# Interface edits in a minibinder against a *Periweissella cryptocerci* protein

The target was the pyridoxamine 5'-phosphate oxidase-like domain-containing protein of *Periweissella cryptocerci*.

Target sequence: MIMSEKFAEFVKNTNTVVVSSAVNNQPSSRIMRFATPVAGGNIWYVITAPTAPKATEFASNEKVAVITLPTESGAVISSNTTTIKLSDKSVADVKELFGEQIPGFLDMMPEAVLLAEVVYEITFKSAKLDTWTSHEIVEFD

Starting binder sequence: SFLDGKSDAEIEQYRQDLKAELDENEGGGSGLSRSYLEEAKSRLIEIIKHYHENMSDIDNPEDKMLKANKTLKQVEKFLAAL

Computed backbone of the complex, before any changes:
Amino acid sequence: MIMSEKFAEFVKNTNTVVVSSAVNNQPSSRIMRFATPVAGGNIWYVITAPTAPKATEFASNEKVAVITLPTESGAVISSNTTTIKLSDKSVADVKELFGEQIPGFLDMMPEAVLLAEVVYEITFKSAKLDTWTSHEIVEFD
Amino acid sequence: SFLDGKSDAEIEQYRQDLKAELDENEGGGSGLSRSYLEEAKSRLIEIIKHYHENMSDIDNPEDKMLKANKTLKQVEKFLAAL
């Protein structure tokens, strides 16, 4: 199996990621939902309030680490080569992807509140794909 | 702000009490004023934003968001009937 197809296979089974940032040598982490425009692609969308503390951290230091919550089968995607940047996409542009890929997402917030948020892009240079029995690396450059 | 000094349990109790008030007035319409309903709407929006921004610190945050948004839709239905 081509590594891009294997990455896509892992991505299709998850929608929840821990994003870890660091400012002045102080790390912080939070759980975020993500959606992706192309399952085998290297860009994930996340949505947050533009005034949230995490948004300030991303603006000051784009380098992040990511790790997905494990699936029931123990599958995990992680990376230490990711960056996070404000997207040129609006929430209106991506909300259907979130609704399709995250059950109940569109029912959690009123649309007006959701549309006031901003979209960040997590870009992978590489990722680790782990299960109970395998450890593989995907490169995107 | 409405949330200042409140625990997550106190916030959920507010939502439950509001829902009970709305259920008691369902179909009657005239027992709840516009100002009461507009304030309830504003508070529920603040609650949903709080849960969304602090998900790592809140028990069952998405379930709480779903319930709060359902109650908000109920408030909006009352407002639309005025």
């Amino acid at each position: 199996m081509i590594m891009s197809e294997k990455f896509a296979e892992f991505v299709k089974n998850t929608n929840t990621v821990v994003v870890s940032s660091a400012v002045n040598n102080q790390p912080s982490s939070r759980i975020m939902r993500f959606a992706t425009p192309v399952a085998g692609g290297n860009i994930w969308y996340v949505i947050t309030a533009p005034t949230a503390p995490k948004a300030t951290e991303f603006a000051s230091n784009e380098k992040v680490a990511v790790i997905t919550l494990p699936t029931e089968s123990g599958a995990v995607i992680s990376s230490n080569t990711t960056t996070i940047k404000l997207s040129d996409k609006s929430v209106a542009d991506v909300k259907e992807l979130f609704g399709e890929q995250i059950p109940g997402f569109l029912d959690m917030m009123p649309e007006a509140v959701l549309l006031a948020e901003v979209v960040y892009e997590i870009t992978f240079k590489s990722a680790k794909l782990d299960t109970w029995t395998s450890h593989e690396i995907v490169e995107f450059d | 702000s409405f949330l200042d000094g409140k625990s997550d349990a106190e916030i959920e109790q507010y939502r439950q009490d509001l829902k009970a008030e709305l259920d008691e007035n369902e179909g009657g319409g005239s027992g709840l004023s516009r100002s009461y309903l507009e304030e309830a709407k504003s508070r529920l929006i603040e609650i949903i934003k709080h849960y969304h921004e602090n998900m790592s610190d809140i028990d069952n945050p998405e379930d709480k968001m779903l319930k709060a948004n359902k109650t908000l839709k109920q408030v909006e239905k009352f407002l639309a009937a005025l």

All structures and binding changes described here were computed predictions, not experimental observations.

## Helices 2 and 3 along target residues 107–117

Round 1 made E62Q and N69R in binder helix 3. E62 had formed a salt bridge with target R33 and touched M108, while N69 had hydrogen-bonded to the target D107 backbone and lain against M108, M109 and P110. Predicted binding fell sharply relative to the starting design, which remained the running best. No reliable bound arrangement emerged, possibly because glutamine lacks the charge for the bridge and arginine is much longer than asparagine.

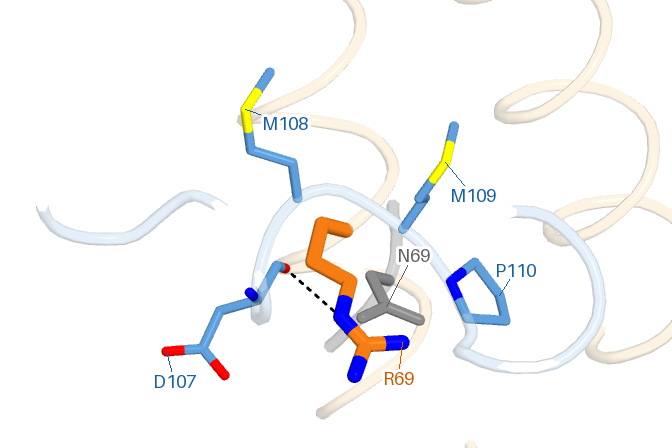
Binder edit N69R, with the old side chain in gray, the new one in orange, and target D107, M108, M109 and P110 in blue. Dashes in these pictures mark polar contacts in a single prediction; a bond that most other predictions lack is treated as absent in the text.

Round 2 introduced K49W and E53S in helix 2, where K49 had touched target V113 and E53 had sat near the like-charged target E117. The edits left the binder's predicted hold tighter, and both were carried forward. W49 contacted target A49, V113, A116 and E117 and hydrogen-bonded to E117, whereas S53 only grazed the surface. Relief of charge repulsion may have helped, although it could not be separated from the effect of the tryptophan.

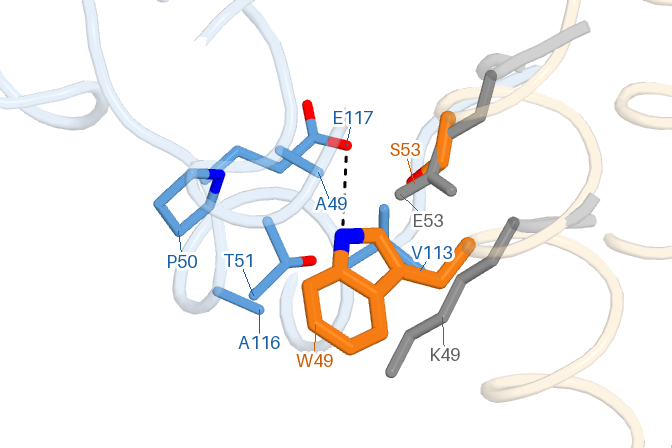
K49W and E53S with target A49, V113, A116 and E117.

Round 3 combined I48P, M65Y and N69D. Binder I48 had rested on target P110 and V113, and M65 on target M108 and M109, while N69 had bonded to the target D107 backbone. With these edits, the modelled association deteriorated severely, and the binder could not be placed with confidence. Proline may have disrupted helix 2, and aspartate cannot donate a hydrogen bond as asparagine does.

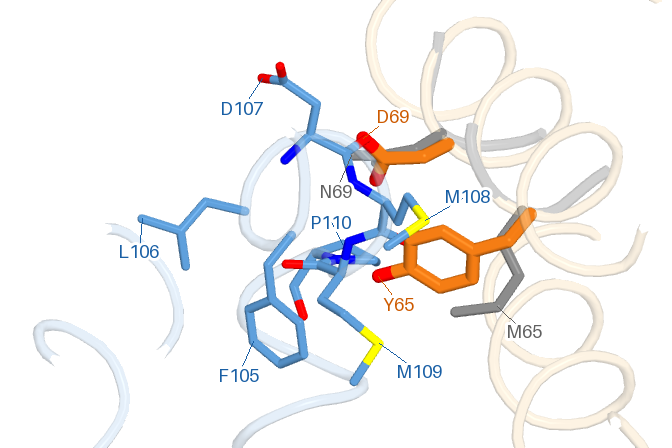
M65Y and N69D laid onto the earlier design's pose, near target D107, M108 and M109.

Round 4 made I45W and W49H in helix 2. I45 had touched target A112, and W49 had spanned target A49, V113, A116 and E117. When introduced together, the edits greatly impaired predicted binding. W45 reached target V113, but binder I48 lost that contact and H49 made no lasting contact at all. Either added bulk at position 45 or the disengagement of position 49 could have been responsible.

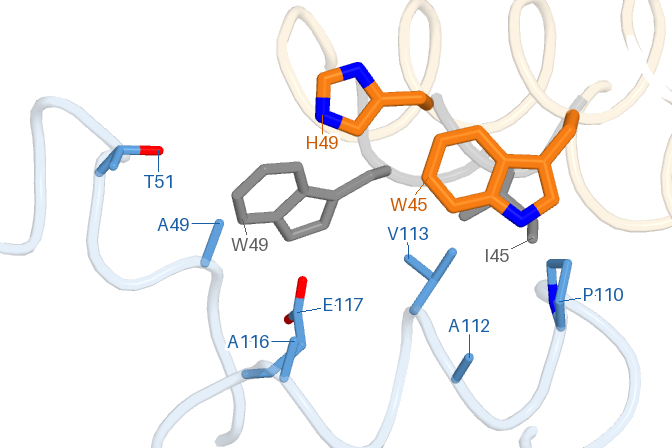
W49H and I45W with target A49, A112, V113 and E117.

Round 5 evaluated S53T, at a residue that only brushed target A49, A52 and K54, and L72H, at a helix 3 leucine resting on target P110. This binder was predicted to bind far more weakly than the running best. Its placement was uncertain, perhaps because the more polar histidine suited the nonpolar proline ring poorly.

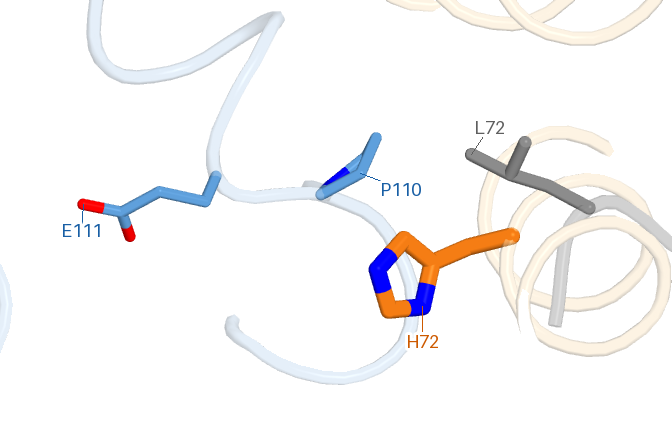
L72H overlaid on the earlier design's pose, beside target P110 and E111.

Round 6 made W49F, L72M and K73H. W49 had covered the patch around target V113 and bonded to E117, L72 had met target P110, and K73 had grazed target D107. The complex was expected to form much less readily. No dependable structure resulted, so contacts could not show which edit was at fault.

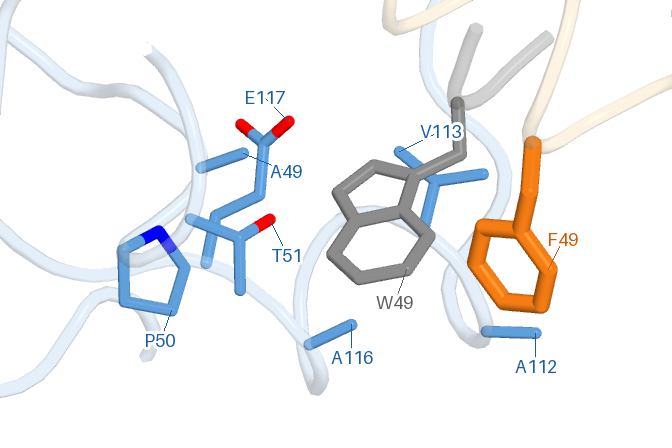
W49F laid onto the earlier design's pose, near target A49, V113 and E117.

Round 7 placed L66N and L72I in helix 3, where the leucines had touched target D107 and P110, respectively. Computed binding went down relative to the running best. N66 gained a hydrogen bond to the target D107 backbone and I72 still met P110, but binder I48 exchanged target P110 and V113 for M109. The new bond apparently did not offset the altered packing.

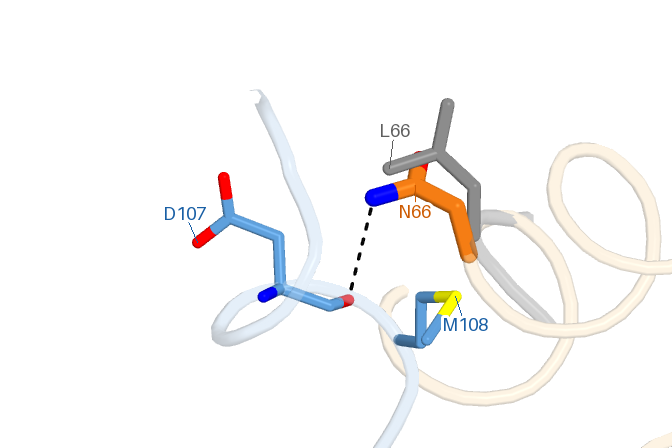
L66N beside target D107 and M108.

## Binder positions 52 and 66 and the target backbone

Round 8 introduced H52R, L66R and T71V. In helix 2, H52 had contacted target I47, M109 and E117, with a hydrogen bond to E117. In helix 3, L66 had touched target D107, and T71 had no stable partner. The edits tightened the predicted hold on the target, and all three joined the running best.

R52 formed a salt bridge with target E117 and a hydrogen bond to the I47 backbone. R66 bonded to the target G104 backbone and lay along G104, D107 and M108, despite the nearby positive charge of target R33. V71 stayed out of contact. Arginine's reach and multiple hydrogen-bond donors plausibly suited both sites, but no edit was tested alone.

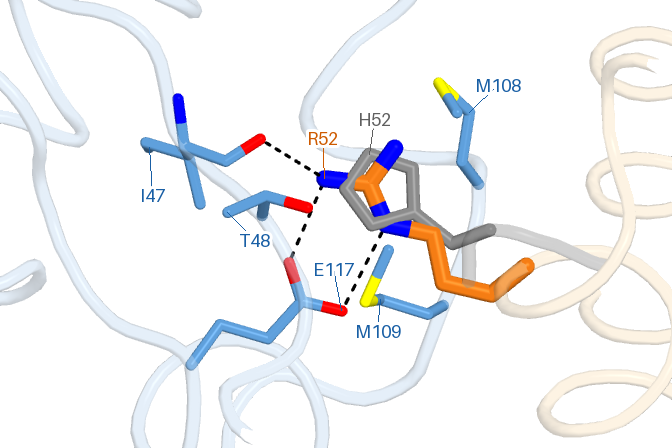
H52R with target I47, M109 and E117.

Round 9 made R52I, E62A and R66L, replacing the binder's salt-bridge partners for target E117 and R33 and its hydrogen-bond donor to target G104. With these edits, association appeared far poorer in the model, which gave no trustworthy complex. A likely reason was that nonpolar side chains could supply none of those interactions.

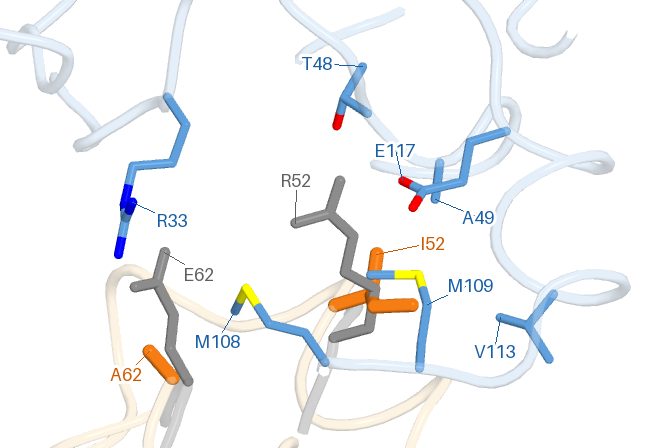
R52I and E62A with target R33, M108, M109 and E117.

Round 10 paired S30G, in a binder loop without steady target contact, with R52H, which reverted the arginine bonded to target I47 and E117. The pair impaired predicted binding. H52 hydrogen-bonded to target E117 but lacked the salt bridge and the backbone bond, and binder R66 lost its hold on target G104. This pointed to a benefit from R52, although an effect of the more flexible loop was not excluded.

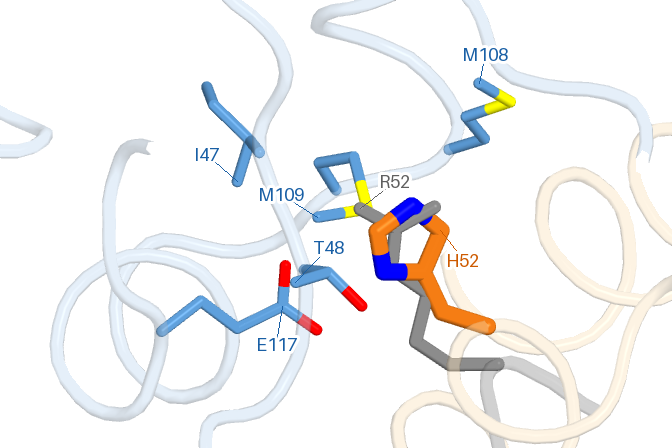
R52H near target I47, M109 and E117.

Round 11 evaluated M65Y and R66W in helix 3. M65 had rested against target M108 and M109, and R66 against target G104, D107 and M108. The variant was computed to bind much more weakly than the running best and had no well-defined position. Two neighboring aromatic rings may have crowded this target loop.

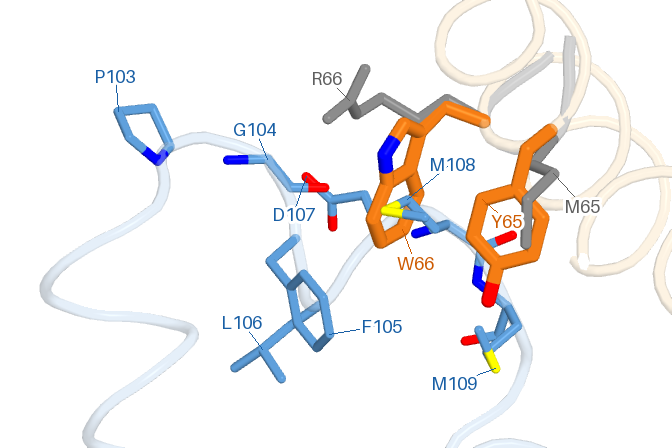
R66W and M65Y overlaid on the earlier design's pose, along target P103 to M109.

Round 12 combined R66W with N69F, at the binder residues that had bonded to the target backbone at G104 and D107, respectively. The complex was predicted to form far less readily, and its geometry was unreliable. Phenylalanine cannot replace asparagine's side-chain hydrogen bond, and the rigid tryptophan may not have reproduced arginine's.

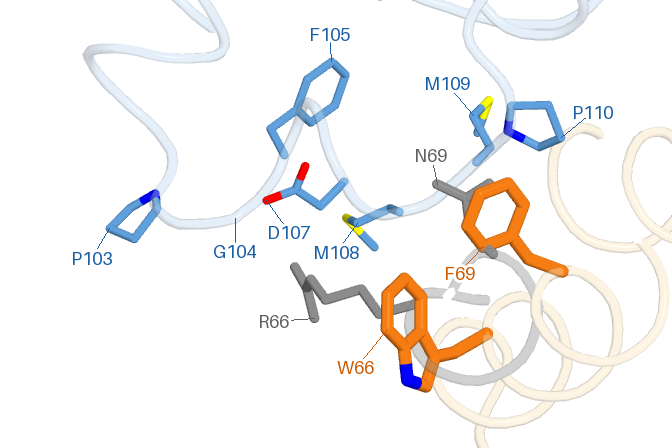
N69F and R66W with target G104, D107, M108 and M109.

Round 13 made R52K and R66K, exchanging the arginines bonded to the target I47 and G104 backbones for another positive residue. Predicted binding dropped steeply against the running best. K52 kept the salt bridge with target E117 and K66 still touched target G104 and M108, but both backbone hydrogen bonds disappeared. Charge alone therefore seemed insufficient, with arginine's guanidinium group probably mattering at one or both sites.

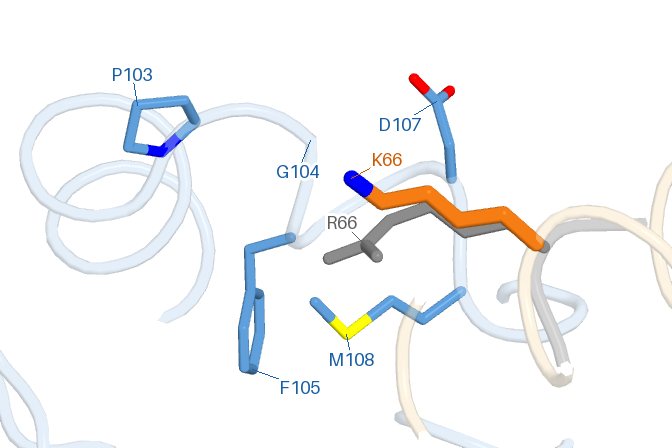
R66K beside target G104, D107 and M108.

Round 14 applied R52M and R66S to the same arginines, the first engaged with target I47, M109 and E117 and the second with the target loop around G104. The edits left the modelled hold much looser, with no convincing bound structure. Methionine offers length without charge, and serine was probably too short to reach target G104.

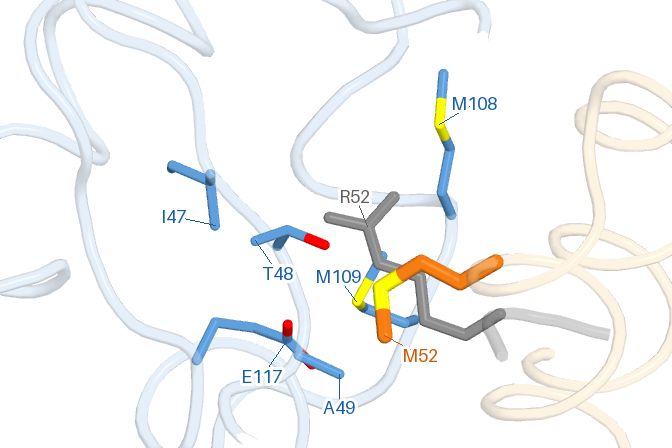
R52M with target I47, M109 and E117.

## Helix 2 and the surrounding positions

Round 15 made G27A, at a helix 1 position with no persistent target contact, and W49K, at a tryptophan that by then touched target A49 and V113. With these edits, the predicted association improved, and the variant became the running best. K49 touched only target V113, and A27 remained off the interface, so the contacts did not explain the gain. Alanine may have stabilized helix 1, as it favors helices more than glycine does. The tryptophan was evidently dispensable in this setting.

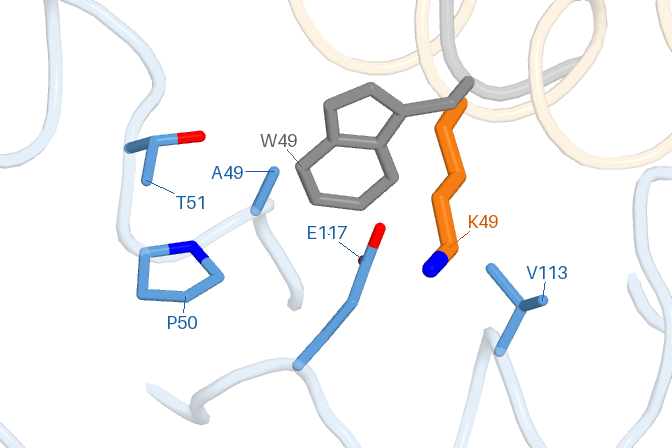
W49K near target A49, V113 and E117.

Round 16 introduced R52V and M55E in helix 2. R52 had bonded to target I47 and E117, whereas M55 had only skimmed target M108. The edits severely impaired computed binding. V52 still touched target M109 and E117, and new salt bridges joined binder E55 to target K54 and binder K73 to target D107. These apparently could not make up for the missing R52 bonds and the reduced packing of binder M65 and R66.

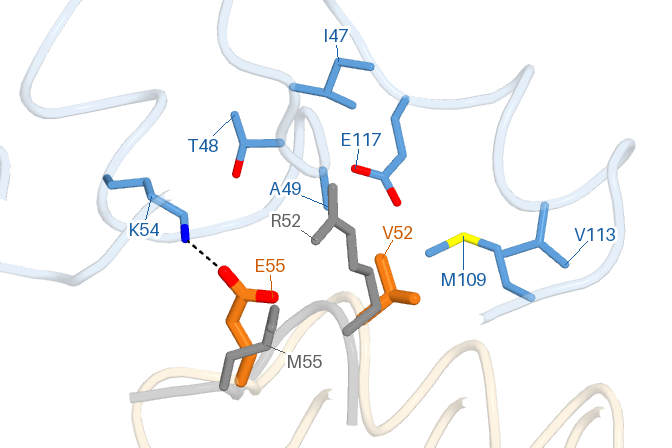
R52V and M55E with target I47, K54, M109 and E117.

Round 17 evaluated I45P, R52F and K73A. I45 and K73 had made glancing contact with target V113 and D107, respectively, and R52 had linked target I47 and E117. This binder was expected to bind far more weakly than the running best. F52 lay against target I47, T48, M109 and E117 without polar bonds, and binder I48 lost target P110. The lost bonds, a proline within helix 2, or both could account for the decline.

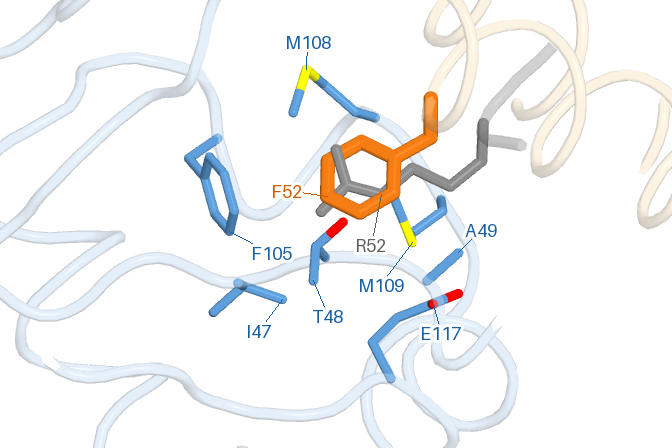
R52F among target I47, T48, M109 and E117.

Round 18 made R52L, at the binder's link to target I47 and E117, and L72D, at its contact with target P110. The modelled complex formed much less readily, and no credible arrangement was found. Each edit reversed the character of its site, probably leaving a target acid unpaired and setting a charge against a nonpolar ring.

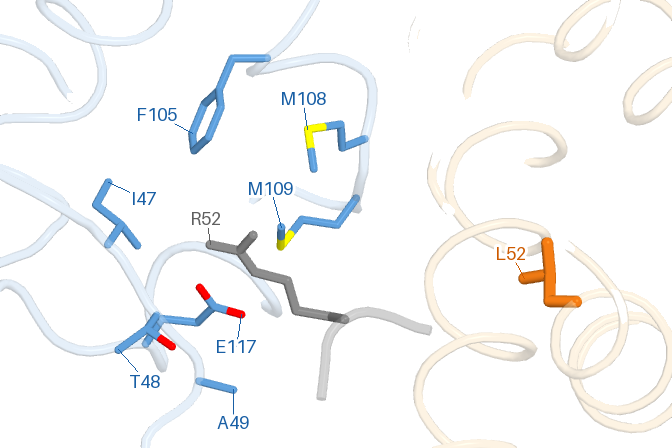
R52L laid onto the earlier design's pose, near target I47, M109 and E117.

Round 19 combined M55R, E62D and N69D. M55 had brushed target M108, E62 had paired with target R33, and N69 had bonded to the target D107 backbone. Predicted binding fell far below that of the running best, and the binder's position was unresolved. The shorter D62 may have fallen short of target R33, while D69 would have lost a hydrogen-bond donor and brought negative charge near target D107.

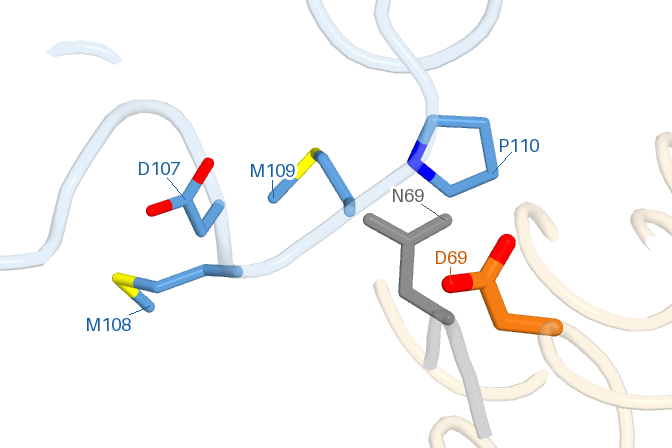
N69D with target D107, M108, M109 and P110.

## The interface as a whole

The best design overall came from round 15. It carried G27A, H52R, E53S, L66R and T71V, with position 49 returned to lysine. It was predicted to bind far better than the starting design, and its interface was modelled with confidence.

Final binder sequence: SFLDGKSDAEIEQYRQDLKAELDENEAGGSGLSRSYLEEAKSRLIEIIKHYRSNMSDIDNPEDKMRKANKVLKQVEKFLAAL

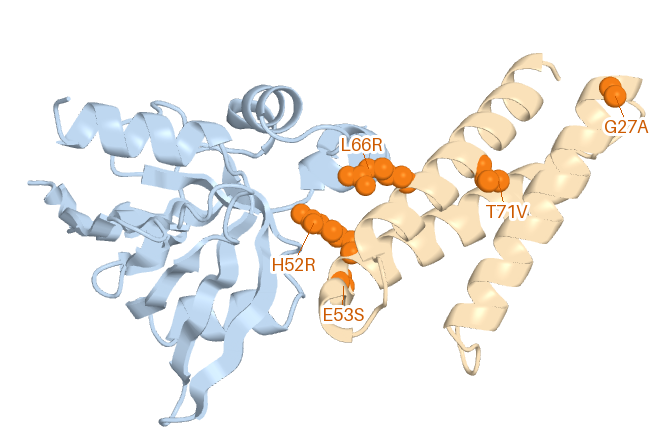
The whole final complex, with the target in pale blue, the binder in pale orange, and side chains that differ from the start as orange spheres.

The predictions favored a binder that combined nonpolar packing on target M108, M109 and P110 with hydrogen bonds to the target backbone. Binder I48, M65 and L72 supplied much of the packing, with K49 resting on target V113. The preferred polar residues were arginine at 52 for target I47 and E117, arginine at 66 for target G104, asparagine at 69 for target D107, and glutamate at 62 for target R33. A small neutral residue at 53 avoided placing an acid beside target E117.

The predictions disfavored variants that traded these polar residues for nonpolar ones, replaced both arginines with lysine, put proline into helix 2, placed aromatic rings at 65, 66 or 69, put aspartate at 69, or made position 72 polar. Because every round combined edits, these preferences were inferred from groups of changes and were less certain for any single residue.